Designing a minibinder for metaxin-2

The target is the metaxin-2 homolog of Caenorhabditis elegans. Its binding site combines hydrophobic helix residues, positively charged strand residues and loops bearing aromatic side chains.

Target sequence: MSSSGVITQLVTDALSMNAAQDWEDVSLFTPYLNDQALMYDFADCLAVQTFLRMTSLPFNVRQRPNVDFISPDGVVPLLKINKTLITGFNAIVDFVHKKGVTLTSHLSETQVADMRANISMIEHLLTTVEKFVLWNHDETYDKVTKLRYGSVYHWPLSSVLPFVKRRKILEELSDKDWDTKTMDEVGEQADKVFRALSAQLGSQKYLTGDLPTEADALLFGHMYTLITVR

Starting binder, 75 residues: MSERERQVRELLDVLDENLFDAPDGVYSREQLSKLNLYFVMVRSALFNIDNFSEEDQAIYDFVKKELKEKFGIEV

Folding the sequences together gives this model.
Amino acid sequence: MSSSGVITQLVTDALSMNAAQDWEDVSLFTPYLNDQALMYDFADCLAVQTFLRMTSLPFNVRQRPNVDFISPDGVVPLLKINKTLITGFNAIVDFVHKKGVTLTSHLSETQVADMRANISMIEHLLTTVEKFVLWNHDETYDKVTKLRYGSVYHWPLSSVLPFVKRRKILEELSDKDWDTKTMDEVGEQADKVFRALSAQLGSQKYLTGDLPTEADALLFGHMYTLITVR
Amino acid sequence: MSERERQVRELLDVLDENLFDAPDGVYSREQLSKLNLYFVMVRSALFNIDNFSEEDQAIYDFVKKELKEKFGIEV
């Protein structure tokens, strides 16, 4: 090993040790998954847990009521290190990346771009479909969404907080031009996403080939939820 | 940092510790639901620290009173 190679290795080792030293007592806060979480929150929580397990980073799952209420943009789960909260799948993946842990070091720049496109497609379309079904349809809101989201509060907060959340979600759907869609049109969008993902996967083990990435964790979270959560 | 900001930050730190760091089983779901609301309310008041209204002061006073009366926590 040349003297230049030795210096480079020592710097790399020091940076790696510092990154590892910062990852202590990490908690992942989720809503009550059985009683309160809605499909899209369950999917994201499972995706983050799967991602973190793929990286072998230790964490404790702890459940809290209405965790999305704490999040500035309404996304869950929350990763907590000391006083710092990192909210949602993408921010958590980015944070882990900045700590020097990646699942994508073997990928070309083109493959990383394709992976990010898959993540965007899943989050933009599948989560929006789920929000539309849960919050836009009056019967589903009254019989499922309101009851689950408000389940930990006594009346009137058990009705007021779901109502306030509903207005925010409907505004979000309107900003995406989904407020004018029919249920049939929403179903067609979901079907297009599944067909595109199926075509990209083909006969491969994972979306980018032989090794899983954060895109596969996200896909797993959504697919498992669609199969198992009513 | 002003005395008001210090007081609001101290209250938020106490809420943070009790909401997130309490061992499992220490608080019921109902108690955690209250701590969640208190945390969000006080964080909102802190966000407004440079234009702190009468409503922000009322939030601080309310949450401090609730912690004392319902949780036995003196801030």
């Amino acid at each position: 090993m040349s003297s230049s190679g030795v210096i480079t290795q020592l710097v790399t080792d020091a940076l790696s040790m510092n990154a590892a030293q910062d990852w202590e007592d990490v908690s992942l806060f989720t809503p009550y998954l059985n009683d309160q979480a809605l499909m899209y929150d369950f999917a994201d929580c499972l995706a983050v847990q799967t991602f973190l397990r793929m990286t072998s980073l230790p964490f404790n799952v702890r459940q809290r009521p209405n965790v999305d209420f704490i999040s500035p943009d309404g996304v869950v789960p929350l990763l907590k290190i000391n006083k710092t909260l990192i909210t949602g799948f993408n921010a958590i993946v980015d944070f882990v990346h900045k700590k020097g842990v990646t699942l994508t070091s073997h990928l070309s720049e083109t493959q990383v771009a394709d992976m990010r496109a898959n993540i965007s497609m899943i989050e933009h379309l599948l989560t929006t479909v789920e929000k539309f079904v849960l919050w836009n349809h009056d019967e589903t809101y009254d019989k499922v969404t309101k009851l689950r989201y408000g389940s930990v509060y006594h009346w009137p907060l058990s009705s007021v907080l779901p109502f306030v959340k509903r207005r925010k979600i409907l505004e979000e759907l309107s900003d995406k031009d989904w407020d004018t869609k029919t249920m049939d049109e929403v179903g067609e969008q979901a079907d297009k996403v599944f067909r595109a993902l199926s075509a990209q996967l083909g006969s491969q083990k994972y979306l980018t080939g032989d090794l899983p990435t954060e895109a596969d964790a996200l896909l797993f979270g959504h697919m498992y939820t669609l199969i198992t959560v009513r | 940092m002003s005395e008001r900001e210090r007081q609001v930050r101290e209250l938020l730190d106490v809420l943070d510790e009790n909401l997130f760091d309490a061992p499992d089983g220490v608080y019921s779901r109902e108690q955690l639901s209250k701590l969640n609301l208190y945390f969000v309310m006080v964080r909102s008041a802190l966000f407004n620290i440079d234009n702190f209204s009468e409503e922000d002061q009322a939030i601080y006073d309310f949450v401090k009173k609730e912690l004392k009366e319902k949780f036995g926590i003196e801030v």

All structures and binding outcomes here are computed, and none has been tested experimentally.

At the start, the binder's first helix sets Phe20 against target Phe29, Ile70, Lys80 and Leu85. A loop passes target Arg62, and the second helix lies along target Pro65, Phe69, Ile70 and Tyr153. Each round makes substitutions in the running best binder, and they carry forward only where stated.

Round 1. What does Asp13Trp + Leu19Gln + Asp24Glu do to the starting design?

Result: It is predicted to bind far worse. Originally, binder Asp13 grazes target Lys83, Leu19 makes a backbone hydrogen bond to target Arg64, and loop residue Asp24 pairs with target Arg62. The variant cannot be placed reliably, so no single substitution can be blamed.

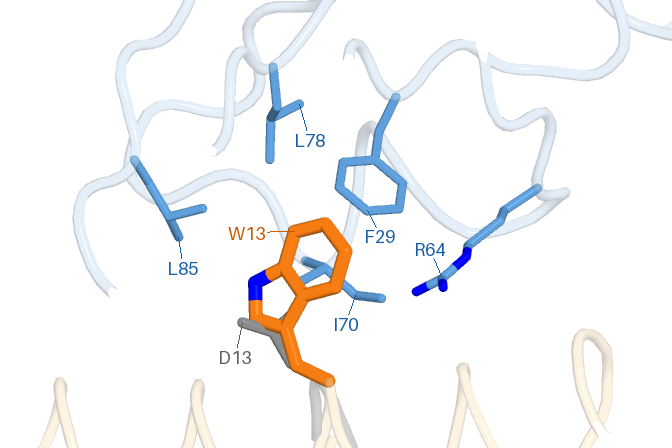
Asp13Trp with target Phe29, Arg64 and Ile70, the old binder overlaid on the new pose (old side chain gray, new orange, target blue). In every panel, a dashed line is a polar contact in that particular model; only those that persist from model to model count as bonds in the text.

Round 2. How does Asp16Glu + Glu30Gln + Val40Tyr fare?

Result: It ranks slightly worse. Glutamate keeps the charge at binder position 16 but loses the salt bridge to target Lys80, suggesting that length matters. On the second helix, position 30 still only brushes target His154, and Tyr40 meets target Phe69 as valine did.

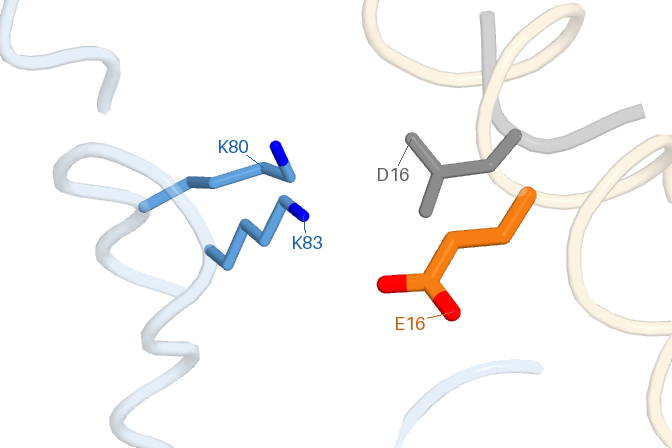
Asp16Glu with target Lys80 and Lys83.

Round 3. What follows from Phe20Glu + Asp21Glu + Arg43Val?

Result: Predicted affinity is far lower, and no dependable pose emerges. The substitutions replace the binder's Phe20 ring, an aspartate paired with target Lys80, and an arginine bonded to the backbone of target Ile70. Putting charge into the ring's largely hydrophobic patch is a plausible cause, though not isolated here.

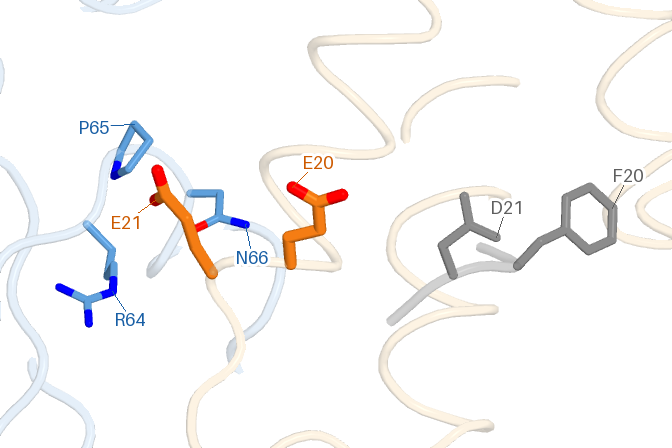
Phe20Glu + Asp21Glu with target Arg64, Pro65 and Asn66, the old binder overlaid on the new pose.

Round 4. What happens with Asn36Ser + Val40Gly in the second helix?

Result: Predicted affinity is about the same. Binder Ser36 keeps a hydrogen bond to the target's Pro65 backbone but gives up contacts with its Asn66, Phe69 and Ile70. Gly40 scarcely reaches target Phe69. New packing elsewhere, including binder Phe39 against target Leu85, may compensate.

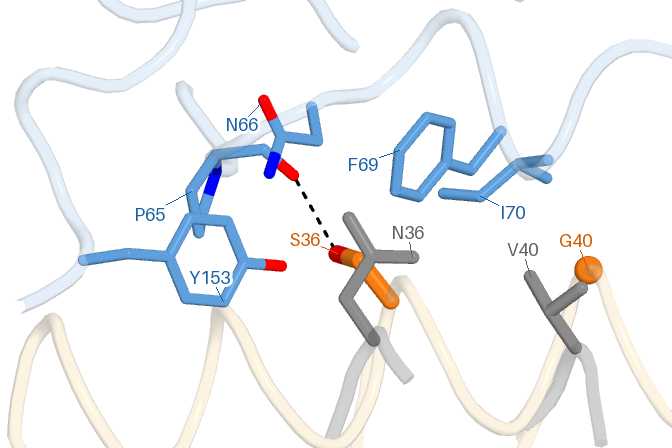
Asn36Ser + Val40Gly with target Pro65, Asn66, Phe69 and Ile70.

Round 5. What is the effect of Glu17Gln in the first helix?

Result: The ranking is essentially unchanged. Either side chain only skims target Lys83, so this charge appears to contribute little.

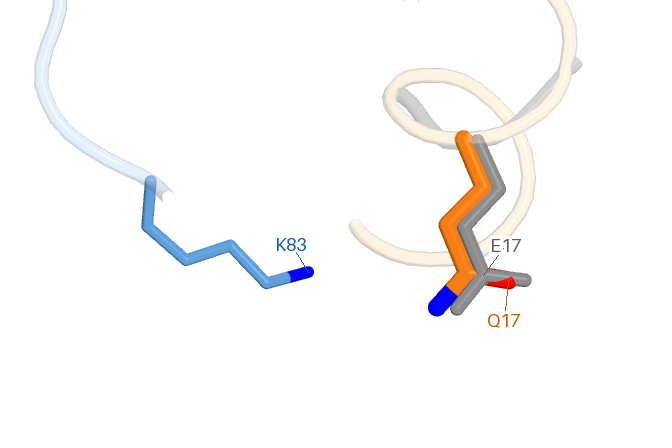
Glu17Gln with target Lys83.

Round 6. How does Asp16Gln + Phe20Trp compare?

Result: It is expected to be a far weaker binder, and its placement is uncertain. Glutamine lacks the charge that paired with target Lys80, and tryptophan may be too large for the space between target Phe29, Ile70 and Leu85. Either could be responsible.

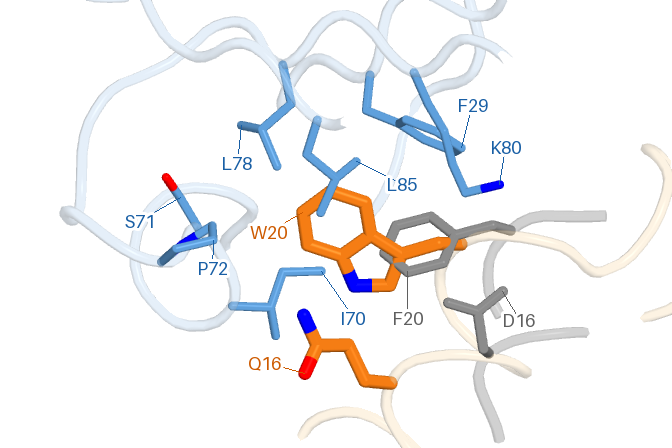
Asp16Gln + Phe20Trp with target Phe29, Ile70, Lys80 and Leu85.

Round 7. What comes of Asp16Glu + Leu19Trp?

Result: The pair is predicted to impair binding. Binder Trp19 retains the backbone bond and adds packing against target Arg64, Val67 and Ile70, but Glu16 again loses the salt bridge to target Lys80. Extra contact does not guarantee a better design.

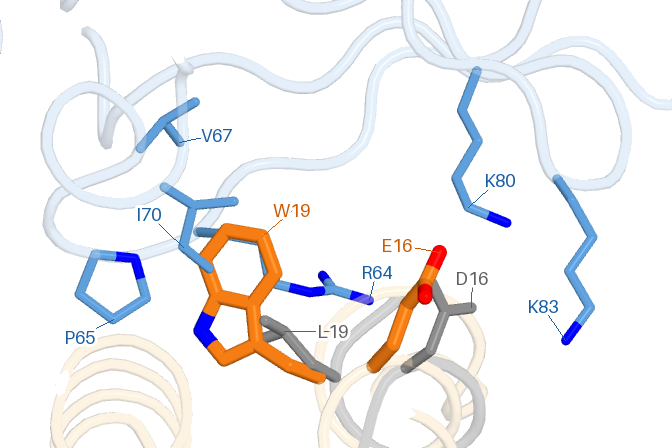
Asp16Glu + Leu19Trp with target Arg64, Val67, Ile70 and Lys80.

Round 8. Where does Ala22Gln + Ser33Gly + Leu37Ile rank?

Result: It ranks better and becomes the running best. In the binder's loop, Gln22 makes backbone hydrogen bonds to target Arg64 as well as Arg62, and Asp24 gains a salt bridge to that same Arg64. Gly33 trades packing against target Pro65 and Tyr153 for a backbone bond to Tyr153, perhaps because glycine allows a closer approach. Ile37 stays against target Tyr153 but leaves Phe69. The credit cannot be divided among the three.

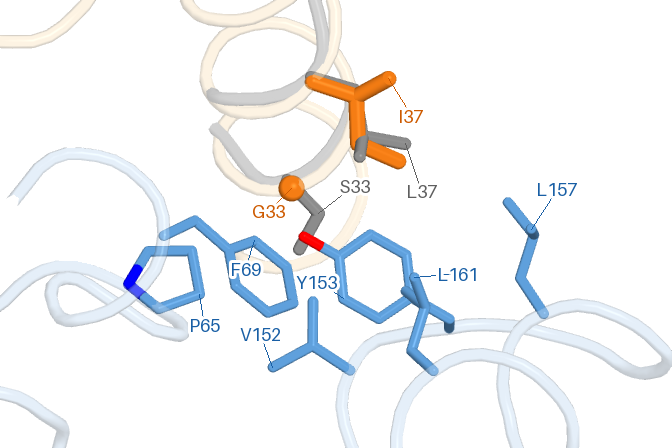
Ser33Gly + Leu37Ile with target Pro65, Phe69 and Tyr153.

Round 9. What does Phe20Asp do on its own?

Result: The design is predicted to bind far worse, with no trustworthy pose. This isolates binder position 20, where a short, charged side chain presumably cannot replace a ring packed among target Phe29, Ile70 and Leu85.

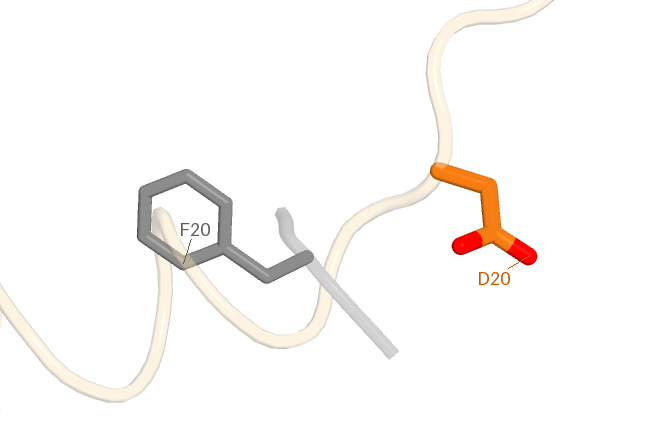
Phe20Asp, with the old binder overlaid on the new pose.

Round 10. How does the design respond to Asp16Ala + Gly33Tyr?

Result: It ranks far worse. Binder position 16 loses its salt bridges, which in the running best reach both target Lys80 and Lys83. Tyr33 contacts target Phe69, Tyr153 and Leu161 but forfeits glycine's backbone bond. Binder Glu30, Asn36 and Ile37 also lose contacts, as though the ring displaces the helix.

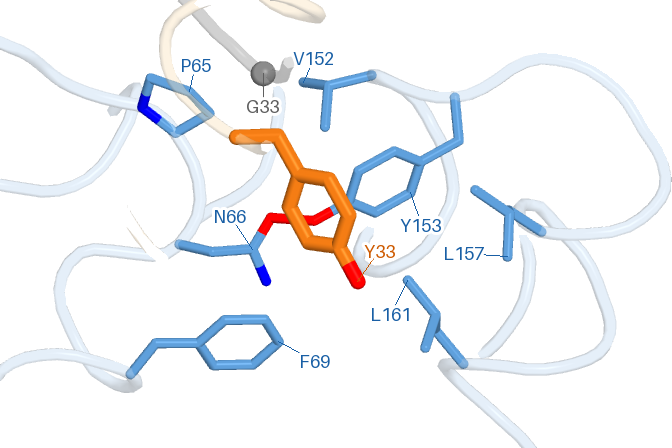
Gly33Tyr with target Phe69, Tyr153 and Leu161.

Round 11. What happens with Leu12Met + Val40Pro?

Result: Predicted affinity is higher, and both substitutions carry forward. Neither residue at first-helix position 12 touches the target consistently, and Pro40 meets target Phe69 and Ile70 more lightly than valine did. These contacts do not explain the gain. A small repositioning may, since binder Leu19, Arg29 and Ile37 now rest against target Ile70, Val152 and Phe69, respectively.

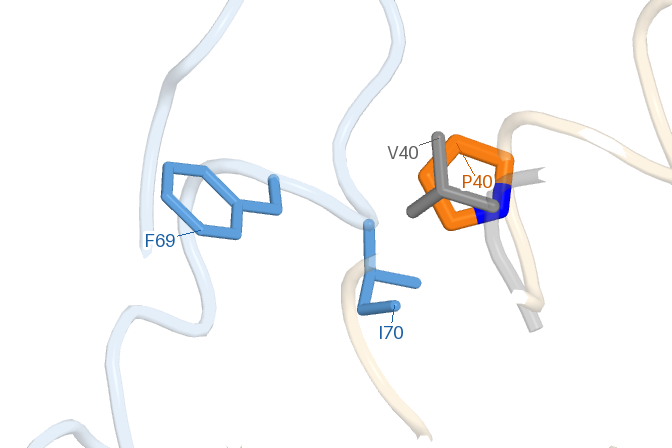
Val40Pro with target Phe69 and Ile70.

Round 12. How does Leu19Gln fare alone?

Result: It is expected to be a weaker binder. Gln19 keeps the backbone bond to target Arg64 and the contact with Ile70, but a polar amide probably suits that isoleucine less well. Binder Asp16 also loses its salt bridge to target Lys83.

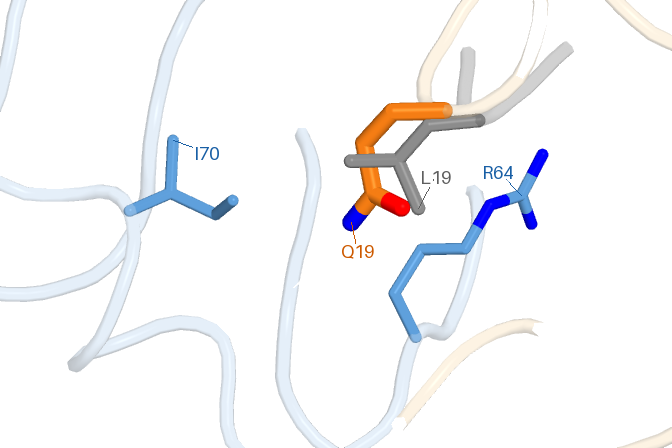
Leu19Gln with target Arg64 and Ile70.

Round 13. What is the effect of Asn36Ala?

Result: It is predicted to improve binding and joins the running best. Binder Asn36 hydrogen-bonds to the target's Pro65 backbone and Tyr153 and lies against its Phe69 and Ile70, whereas alanine keeps only the Ile70 contact. Alanine favors helices and avoids burying a polar group, which may outweigh the lost bonds. Binder Phe20 also gains a backbone bond to target Arg64.

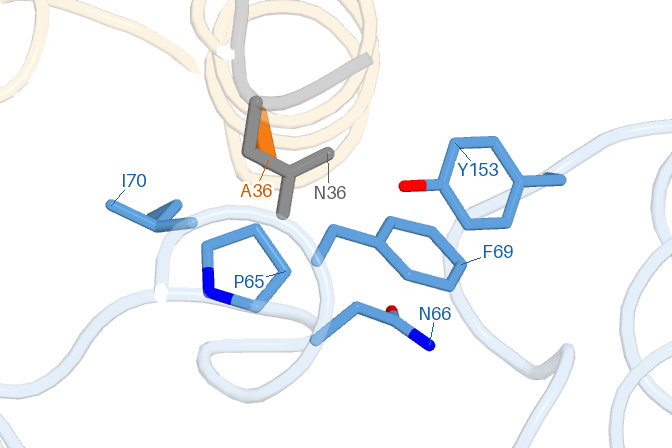
Asn36Ala with target Pro65, Phe69, Ile70 and Tyr153.

Round 14. What follows from Ile37Pro?

Result: Predicted affinity is far lower. Binder Pro37 holds on to target Phe69 but loses Tyr153, and the neighboring Ala36 leaves target Ile70. Proline lacks a backbone hydrogen-bond donor and may distort the helix here, although it is accepted at position 40.

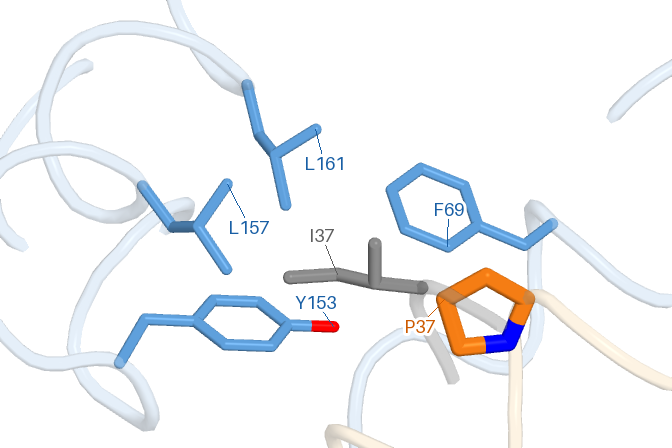
Ile37Pro with target Phe69 and Tyr153.

Round 15. How does Leu32Lys + Pro40Ile compare?

Result: It is predicted to bind far worse. Binder Leu32 lies against target Arg64 and Pro65, and lysine brings a positive charge close to that arginine. Ile40 adds packing against target Ile70. Repulsion is a likely explanation, but the two substitutions are not tested separately.

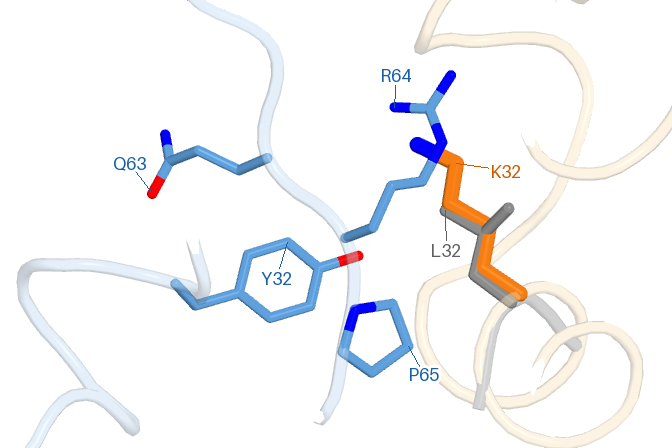
Leu32Lys with target Arg64 and Pro65.

Round 16. What comes of Phe20Tyr + Gln22Trp + Ile37Trp?

Result: It ranks far worse and has no reliable pose. Larger side chains replace the binder's ring beside target Phe29, its loop residue at target Arg62 and Arg64, and its contact with target Phe69 and Tyr153. Crowding is possible at any of these places.

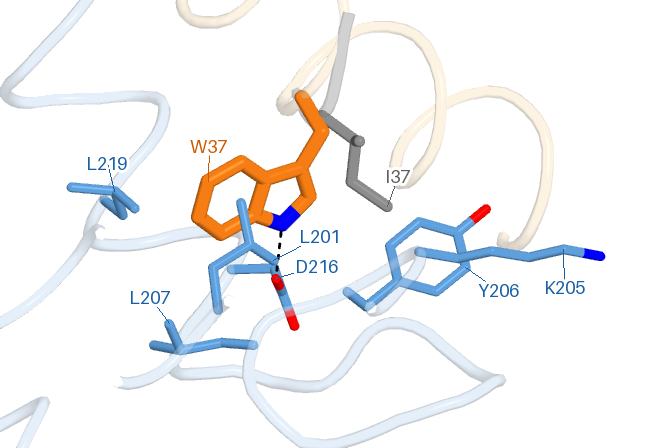
Ile37Trp with target Leu201, Tyr206 and Leu207, the old binder overlaid on the new pose.

The best design overall comes from round 13 and carries Leu12Met + Ala22Gln + Ser33Gly + Asn36Ala + Leu37Ile + Val40Pro. It ranks far better than the start, with a confidently predicted interface.

Final sequence: MSERERQVRELMDVLDENLFDQPDGVYSREQLGKLAIYFPMVRSALFNIDNFSEEDQAIYDFVKKELKEKFGIEV

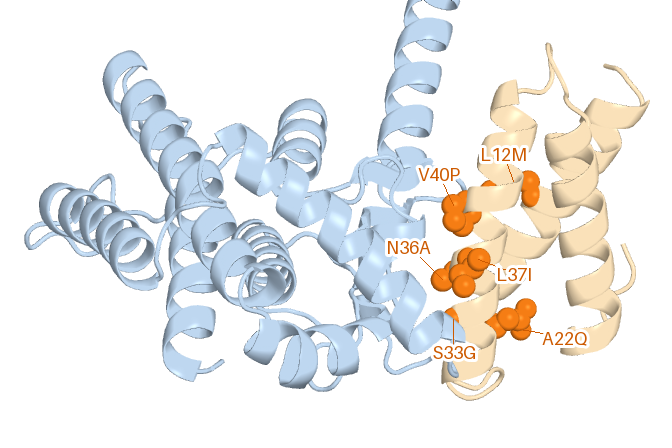
The final complex, with the target pale blue, the binder pale orange and side chains that differ from the start as orange spheres.

On the binder's first helix, the predictions favor phenylalanine at 20 for the target's Phe29, Ile70 and Leu85 patch, leucine at 19, and aspartates at 13 and 16 facing target Lys83 and Lys80. In the loop, they favor backbone bonds from Gln22 and salt bridges from Asp24 to target Arg62 and Arg64.

On the second helix, they favor compact residues at 33, 36 and 40 (glycine, alanine and proline), with aliphatic side chains at 32, against target Arg64 and Pro65, and at 37, against target Phe69 and Tyr153. Single substitutions argue against aspartate at binder position 20, glutamine at 19 and proline at 37. Combined substitutions suggest, less firmly, avoiding larger rings at 20, replacement of Asp16, positive charge at 32 and bulk at 33.